# Residue replacements in a minibinder against a Selenomonas AP2 domain protein

The binder covers a surface of the Selenomonas AP2 domain protein where strands meet a helix, forming an aliphatic and aromatic patch bordered by charged side chains.

Target sequence: MMYEDEVGTVYYVAPDGKSAKGRLRYSVYYADQGQTPEVLIGAYPTKKDALDRLEAWARLYDWQRIE

Starting binder, a helical design of 86 residues: SEEEIKKEAEELAKKKPDELKKAFKKEAKALLKRKPVSEITDADLELYLFRAVNKVFGPLLDDYKVIDKLAEIFLDKFREVVKELS

The two are predicted to dock like this:
């Protein structure tokens, strides 16, 4: 699941380290066209939490879903 | 609690002023290269502010709630930086 804004920046969720208990954590990443992805905000304790944040922003900012 | 998150964010906001100023200028320039100032929305400002705040404070934190509060604290300052560079 990936979104794109009007200037071509893409946004998606991917793993970002582990909690103190060893569980995977997840962040919302962004990548400008031709650039290495970076963390926009995170890390979240579950993939669902990160996806909820991504989808809320995509709805608020009217991003286009591209995957 | 929300009081603890706010206190942590306010304390952290004071720790890296030069790094944050540098990150704000970098992200403001990146935004201005992609959109003219007349087309920059509050949503654009918030997103590029998150890019800057997370770059400076993300490595120190493992808590998105503190990052959210930091962004709230600095929104007006970031808006000023974008305006100054436009």
């Amino acid at each position: 699941m990936m979104y794109e804004d009007e200037v071509g920046t893409v946004y998606y969720v991917a793993p970002d380290g582990k909690s103190a208990k060893g569980r995977l954590r997840y962040s919302v990443y962004y990548a400008d066209q031709g650039q290495t992805p970076e963390v926009l905000i995170g890390a979240y304790p579950t993939k669902k939490d990160a996806l909820d944040r991504l989808e809320a922003w995509a709805r608020l900012y009217d991003w286009q879903r591209i995957e | 609690s929300e009081e603890e998150i706010k206190k942590e964010a306010e304390e952290l906001a004071k720790k890296k002023p030069d790094e944050l100023k540098k990150a704000f200028k970098k992200e403001a320039k990146a935004l201005l290269k992609r959109k003219p100032v007349s087309e920059i929305t509050d949503a654009d400002l918030e997103l590029y502010l998150f890019r800057a705040v997370n770059k400076v404070f993300g490595p120190l934190l493992d808590d998105y709630k503190v990052i959210d509060k930091l962004a709230e604290i600095f929104l007006d300052k970031f808006r000023e930086v974008v305006k100054e560079l436009s």

All structures and binding outcomes here come from computational prediction, and none is measured.

Initially, binder helix 3 lies across target L40, I41, W57, Y61 and W63. Helix 2 faces target V7 and D32, while helix 4 meets I41, G42, Y44 and R53. Every replacement is in the binder, and each mutant is compared with its parent, the best design up to that point.

(1) With E46A and L47F, the binder is predicted to bind the target far less avidly. In the parent's helix 3, E46 hydrogen-bonds to target Y61, and L47 rests against target Y61 and W63. The mutant cannot be placed reliably on the target. Alanine cannot supply that hydrogen bond and phenylalanine may fit poorly, but the two effects are not separated. The parent is kept.

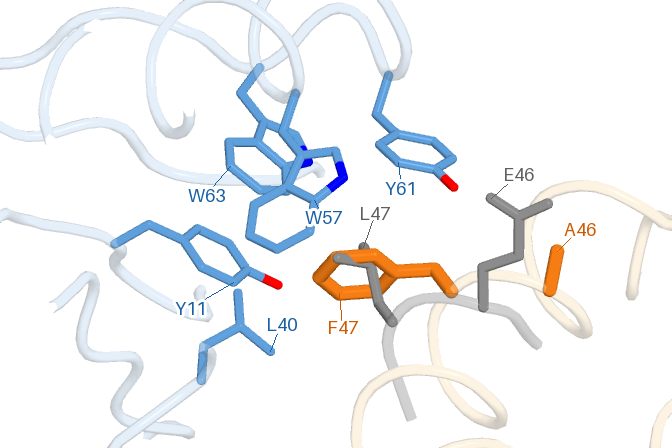
L47F and E46A with target Y11, L40, W57, Y61 and W63; old side chains are gray, new ones orange and target residues blue. In every panel, a dashed line is a polar contact in that particular model; the text follows the consensus of the predictions, so the two can differ.

(2) The pair R34P and R51L is modelled as a much worse binder. Both arginines, in helices 2 and 3 respectively, form salt bridges with target D32; R34 also touches target V7, and R51 target Y30. No dependable arrangement emerges for the mutant. Removing both positive charges, or distorting a helix with proline, could be responsible. Neither replacement is retained.

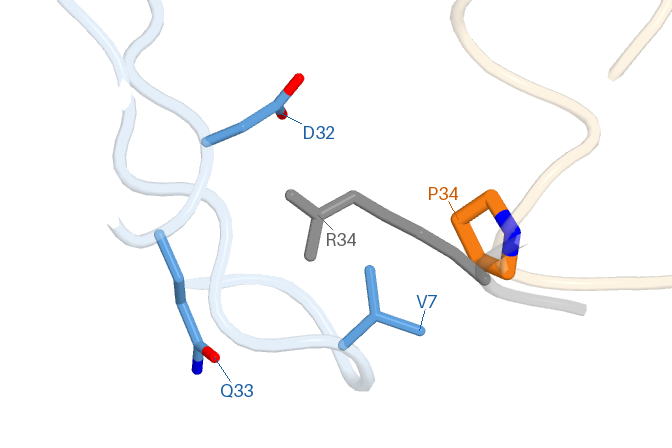
R34P with target V7, D32 and Q33.

(3) The expectation is that A30K strengthens binding. Neither alanine nor lysine at this helix 2 position makes a lasting contact with the target, so the contacts leave the gain unexplained. A30K is carried forward.

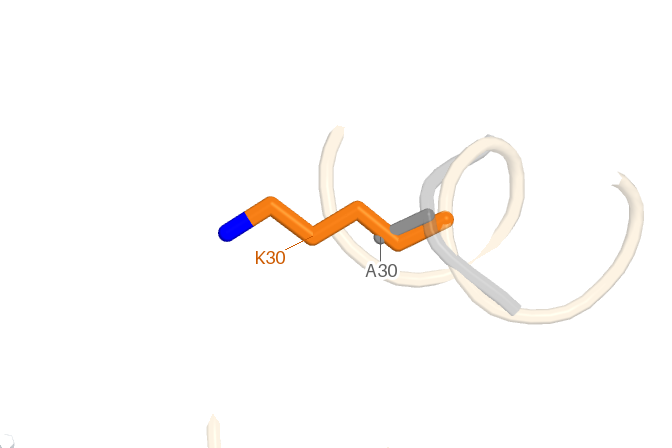
A30K, with no target residue near enough to draw.

(4) With A43E and L47F, the binder's computed grip on the target is far worse. In helix 3 of the parent, A43 lies against target Y61, and L47 against Y61 and W63. The mutant's placement is uncertain. Two larger side chains may crowd these aromatic rings, although neither can be blamed individually. The parent stands.

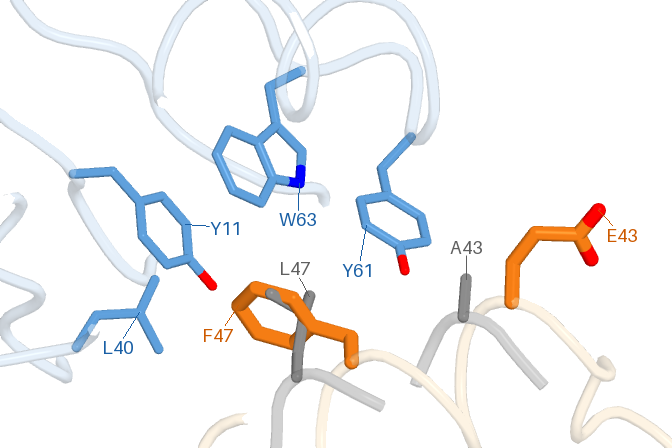
L47F and A43E with target Y11, L40, Y61 and W63.

(5) Once K21E and F74M are introduced, the parent is predicted to be outperformed. Neither position, in helices 2 and 4 respectively, holds a target contact before or after. Elsewhere, binder K30 gains a salt bridge with target D32, R34 leaves D32 to pair with target D5 and E6, and binder K35 stops resting on E6. The benefit may be indirect, through this redistribution of charge pairs. Both replacements enter the parent.

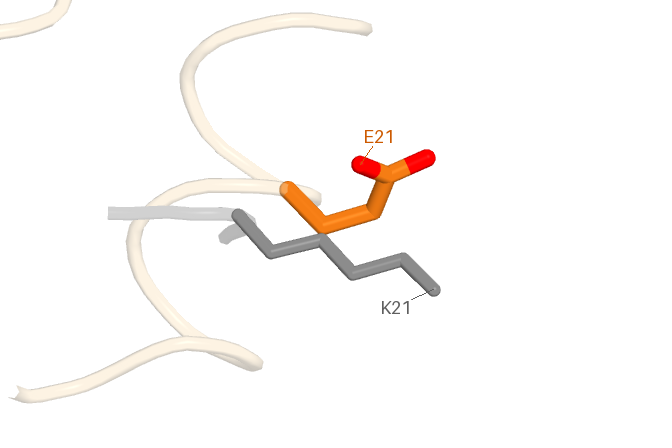
K21E, with no target residue within drawing range.

(6) With L47R and I67T, the binder is expected to bind far less avidly. L47 nestles among target L40, W57, Y61 and W63, whereas arginine keeps only Y61 and W63. In helix 4, threonine touches target I41 as isoleucine does, and the helix 2 salt bridges rearrange. A charge in the hydrophobic patch is a plausible cause, though I67T may contribute. Both are discarded.

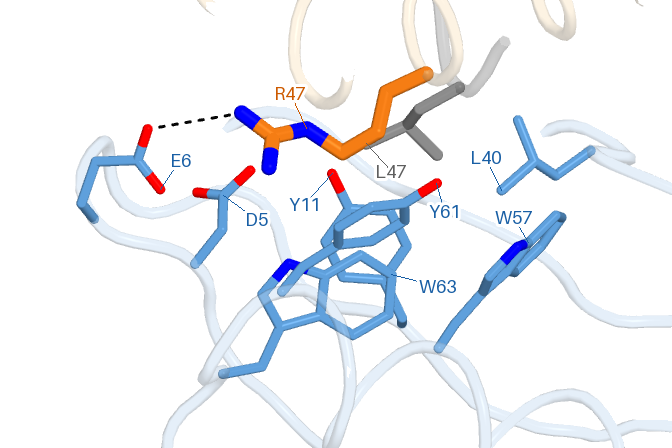
L47R with target D5, E6, Y11, L40, W57, Y61 and W63.

(7) F50R alone gives a worse predicted binder. The phenylalanine in helix 3 covers target L40, I41 and W57; arginine retains only W57 and brings its charge near target R53. Binder K30 also loses target D32, to which R34 returns from D5 and E6. Reduced nonpolar packing and charge repulsion may go uncompensated in this particular parent, which is kept.

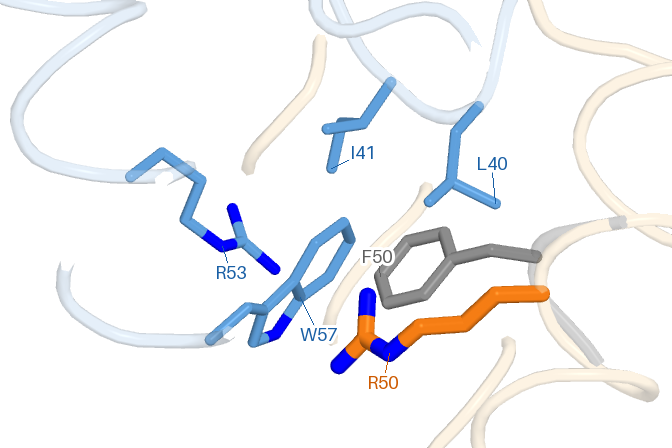
F50R with target L40, I41, R53 and W57.

(8) The prediction is that L47K greatly weakens binding. Leucine contacts target L40, W57, Y61 and W63, while the lysine mutant has no well-defined bound position. This single replacement isolates position 47 and suggests that the patch tolerates a charged group poorly, as burying one strips it of water. L47 stays.

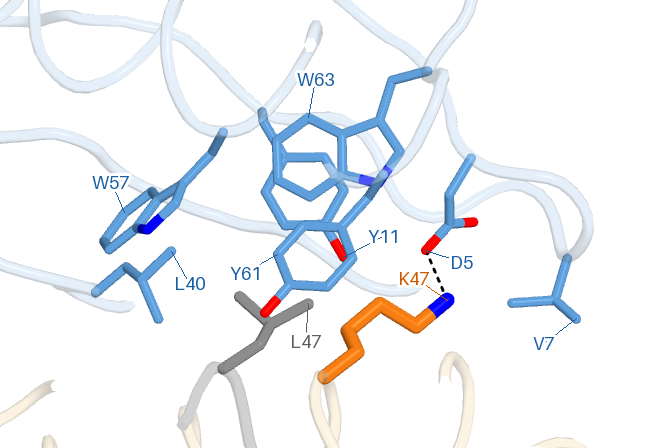
L47K with target D5, V7, Y11, L40, W57, Y61 and W63.

(9) With Y64S, the modelled binder grips the target less well. Y64, in helix 4, lies along target I41, G42 and Y44 and shares a main-chain hydrogen bond with G42. Serine preserves only the Y44 contact, and some polar contacts elsewhere are lost too. A large ring probably covers this strand and loop in a way that a short side chain cannot. The parent is unchanged.

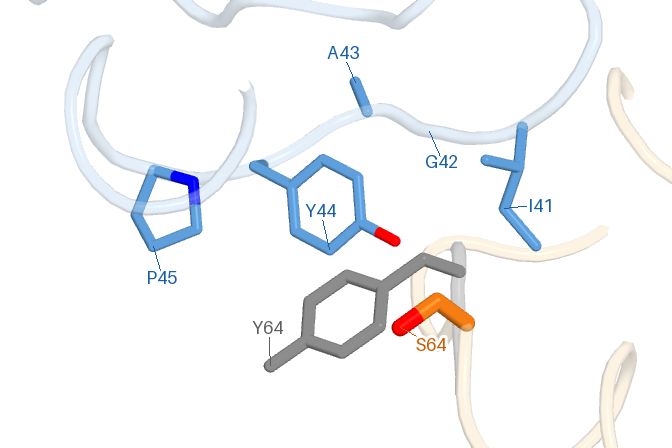
Y64S with target I41, G42, A43, Y44 and P45.

(10) If K30H, L47Q and K55R are made together, the parent remains by far the better predicted binder. Its K30 and K55 pair with target D32 and E38 respectively, and L47 occupies the hydrophobic patch. The mutant yields no trustworthy complex. A polar residue at 47 is a reasonable suspect given L47K, but the other replacements cannot be cleared. None is kept.

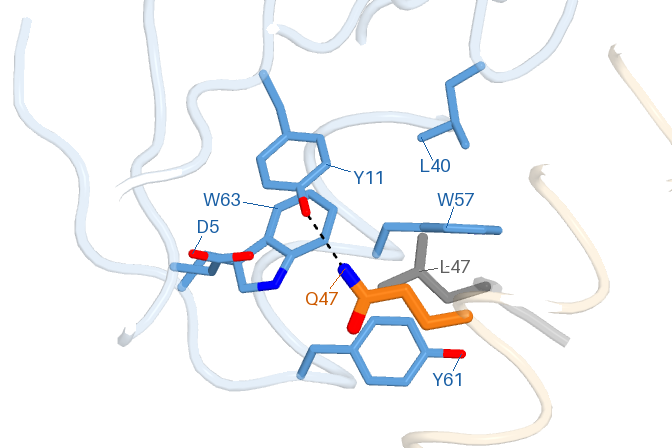
L47Q with target D5, Y11, L40, W57, Y61 and W63.

(11) With R34N, F50K and D68N, the binder is predicted to bind less avidly. N34 still touches target V7 but lacks the salt bridges to D5 and E6. K50 keeps target W57 while giving up L40 and I41. N68 loses the salt bridge to target R53 and only grazes I41. Any of these losses could matter, and the parent is retained.

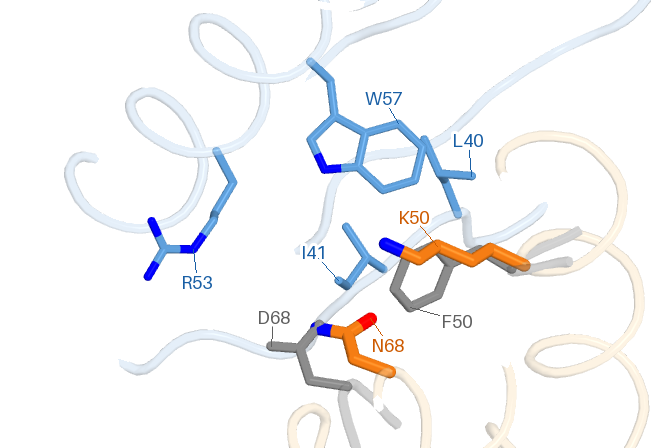
F50K and D68N with target L40, I41, R53 and W57.

(12) The pair I67Q and A71V, both in helix 4, is modelled as a much better binder. Glutamine maintains isoleucine's packing against target I41 and adds a hydrogen bond to the G42 backbone. Position 71 has no persistent target contact with either side chain. An amide long enough to reach the target's main chain is an attractive explanation, although valine may help indirectly. Both are carried forward.

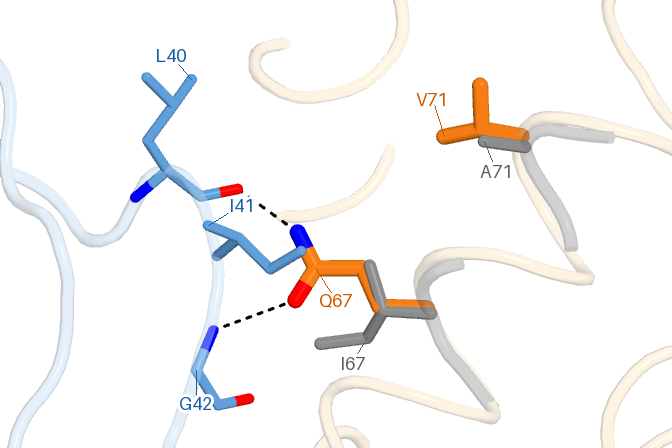
I67Q and A71V with target L40, I41 and G42.

(13) The expectation is that P36K, E46L and F50R together strengthen binding. Loop position 36 and helix 3 position 46 lack stable target contacts in both parent and mutant. R50 again gives up target L40 and I41, keeps W57 and approaches R53. Binder Y64 gains a main-chain hydrogen bond with target G42 as Q67 loses its own bond there. These contacts do not account for the gain. Since F50R alone is unfavorable in mutant 7, its companions or the altered parent may make the difference. All three are adopted.

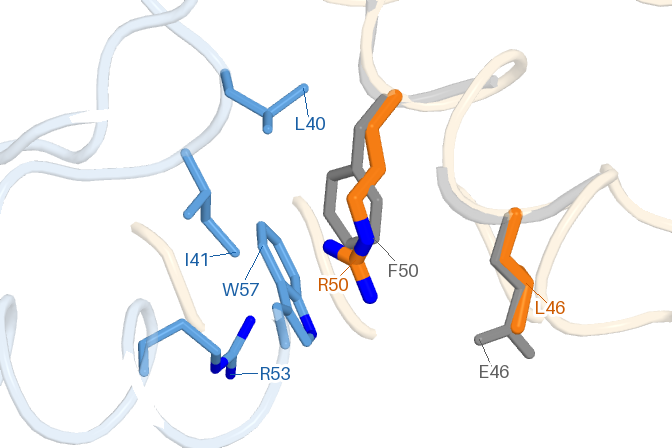
F50R and E46L with target L40, I41, R53 and W57.

(14) With R50Q and R51Y, the computed grip is far worse. Q50 keeps target W57, adds packing against L40 and I41, and hydrogen-bonds to the L40 backbone. Y51 keeps target Y30, reaches L40 and hydrogen-bonds to Y11, but forfeits the salt bridge to D32. Binder R34 also loses target D5, and binder L47 and Q67 lose contacts with target L40. The new contacts apparently fail to repay these losses, and neither replacement is kept.

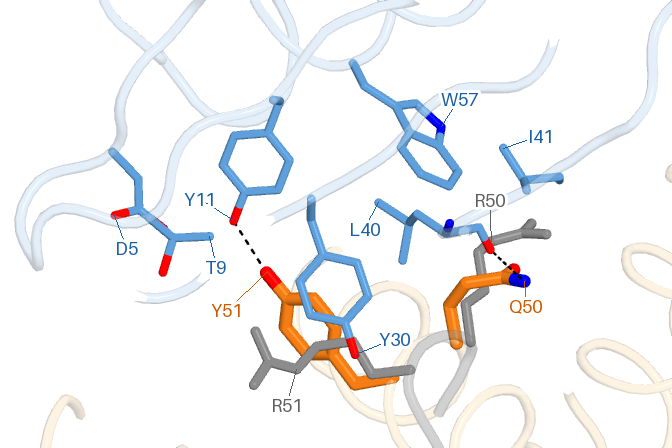
R51Y and R50Q with target D5, T9, Y11, Y30, L40, I41 and W57.

(15) If K30D and L61V are introduced, the parent is expected to remain the better binder. Aspartate abolishes the salt bridge from position 30 to target D32, and valine removes the loop residue's marginal contact with target G42. Charge reversal near an acidic residue seems the likelier cause, although binder Y64 and Q67 also lose hydrogen bonds to target G42 and L40, with Q67 switching to G42. The parent stands.

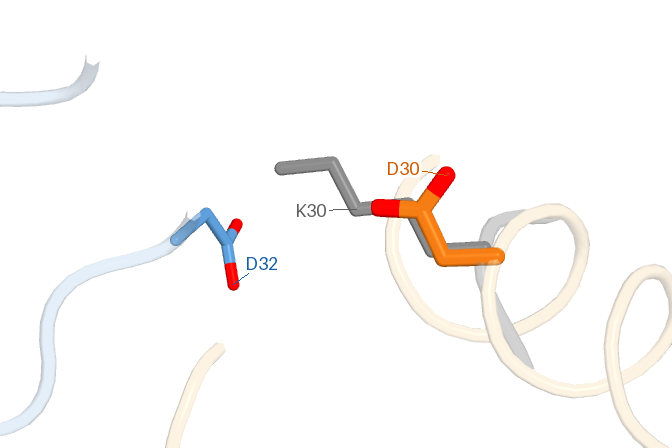
K30D with target D32.

(16) With K30I, L47I and Y64L, the binder is predicted to bind far less avidly. I30 cannot form the salt bridge to target D32. L64 still touches target G42 and Y44 but loses I41 and the main-chain bond to G42. I47 keeps leucine's partners and adds target W57. The losses point toward positions 30 and 64, though a poorer fit of the β-branched isoleucine at 47 is not excluded. All three are dropped.

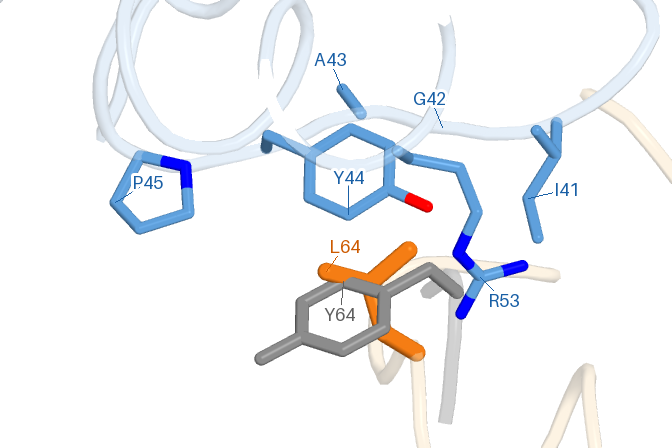
Y64L with target I41, G42, A43, Y44, P45 and R53.

(17) R50D alone gives a much worse predicted binder. Aspartate forms a salt bridge with target R53 and touches L40, but loses arginine's contact with W57. Among other shifts, binder L47 leaves target W63, and binder N54 and Y64 lose hydrogen bonds to the target backbone. The short acidic side chain may obtain its charge pair at the expense of the surrounding fit. R50 stays.

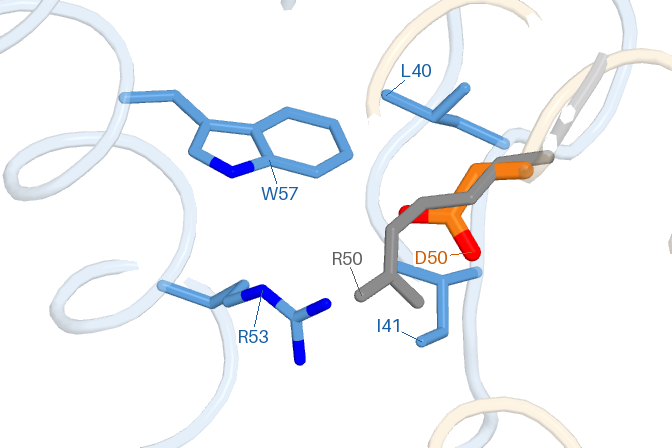
R50D with target L40, I41, R53 and W57.

The best design overall is mutant 13, which carries K21E, A30K, P36K, E46L, F50R, I67Q, A71V and F74M. It is predicted to bind far better than the starting design, and its interface is modelled with confidence.

Final sequence: SEEEIKKEAEELAKKKPDELEKAFKKEAKKLLKRKKVSEITDADLLLYLRRAVNKVFGPLLDDYKVQDKLVEIMLDKFREVVKELS

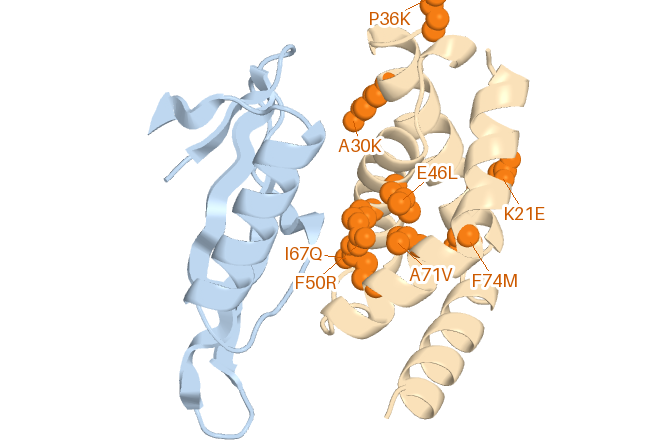
The final complex, with the target pale blue, the binder pale orange and side chains that differ from the start as orange spheres.

For this target, the predictions favor a hydrophobic center flanked by backbone hydrogen bonds and complementary charges. Binder L47 sits against target L40, Y61 and W63, with the small A43 beside target L60 and Y61, and the large aromatic Y64 spans target I41, G42 and Y44. The amides of binder N54 and Q67 bond to the target L40 backbone, although Q67 is tested only together with V71. Basic residues at binder positions 30, 34, 51 and 55 meet the acidic target residues D5, E6, D32 and E38, while binder D62 and D68 pair with target R25 and R53. Position 50 depends on context: the retained designs use phenylalanine or arginine, each reaching target W57.

The predictions disfavor lysine at binder position 47, serine at 64 and aspartate at 50. Every mutant that replaces L47, or removes the positive charge at 30, 34 or 51, also fares worse, though mostly alongside other changes. They favor preserving these contacts over adding a salt bridge or hydrogen bond that disturbs the rest of the interface.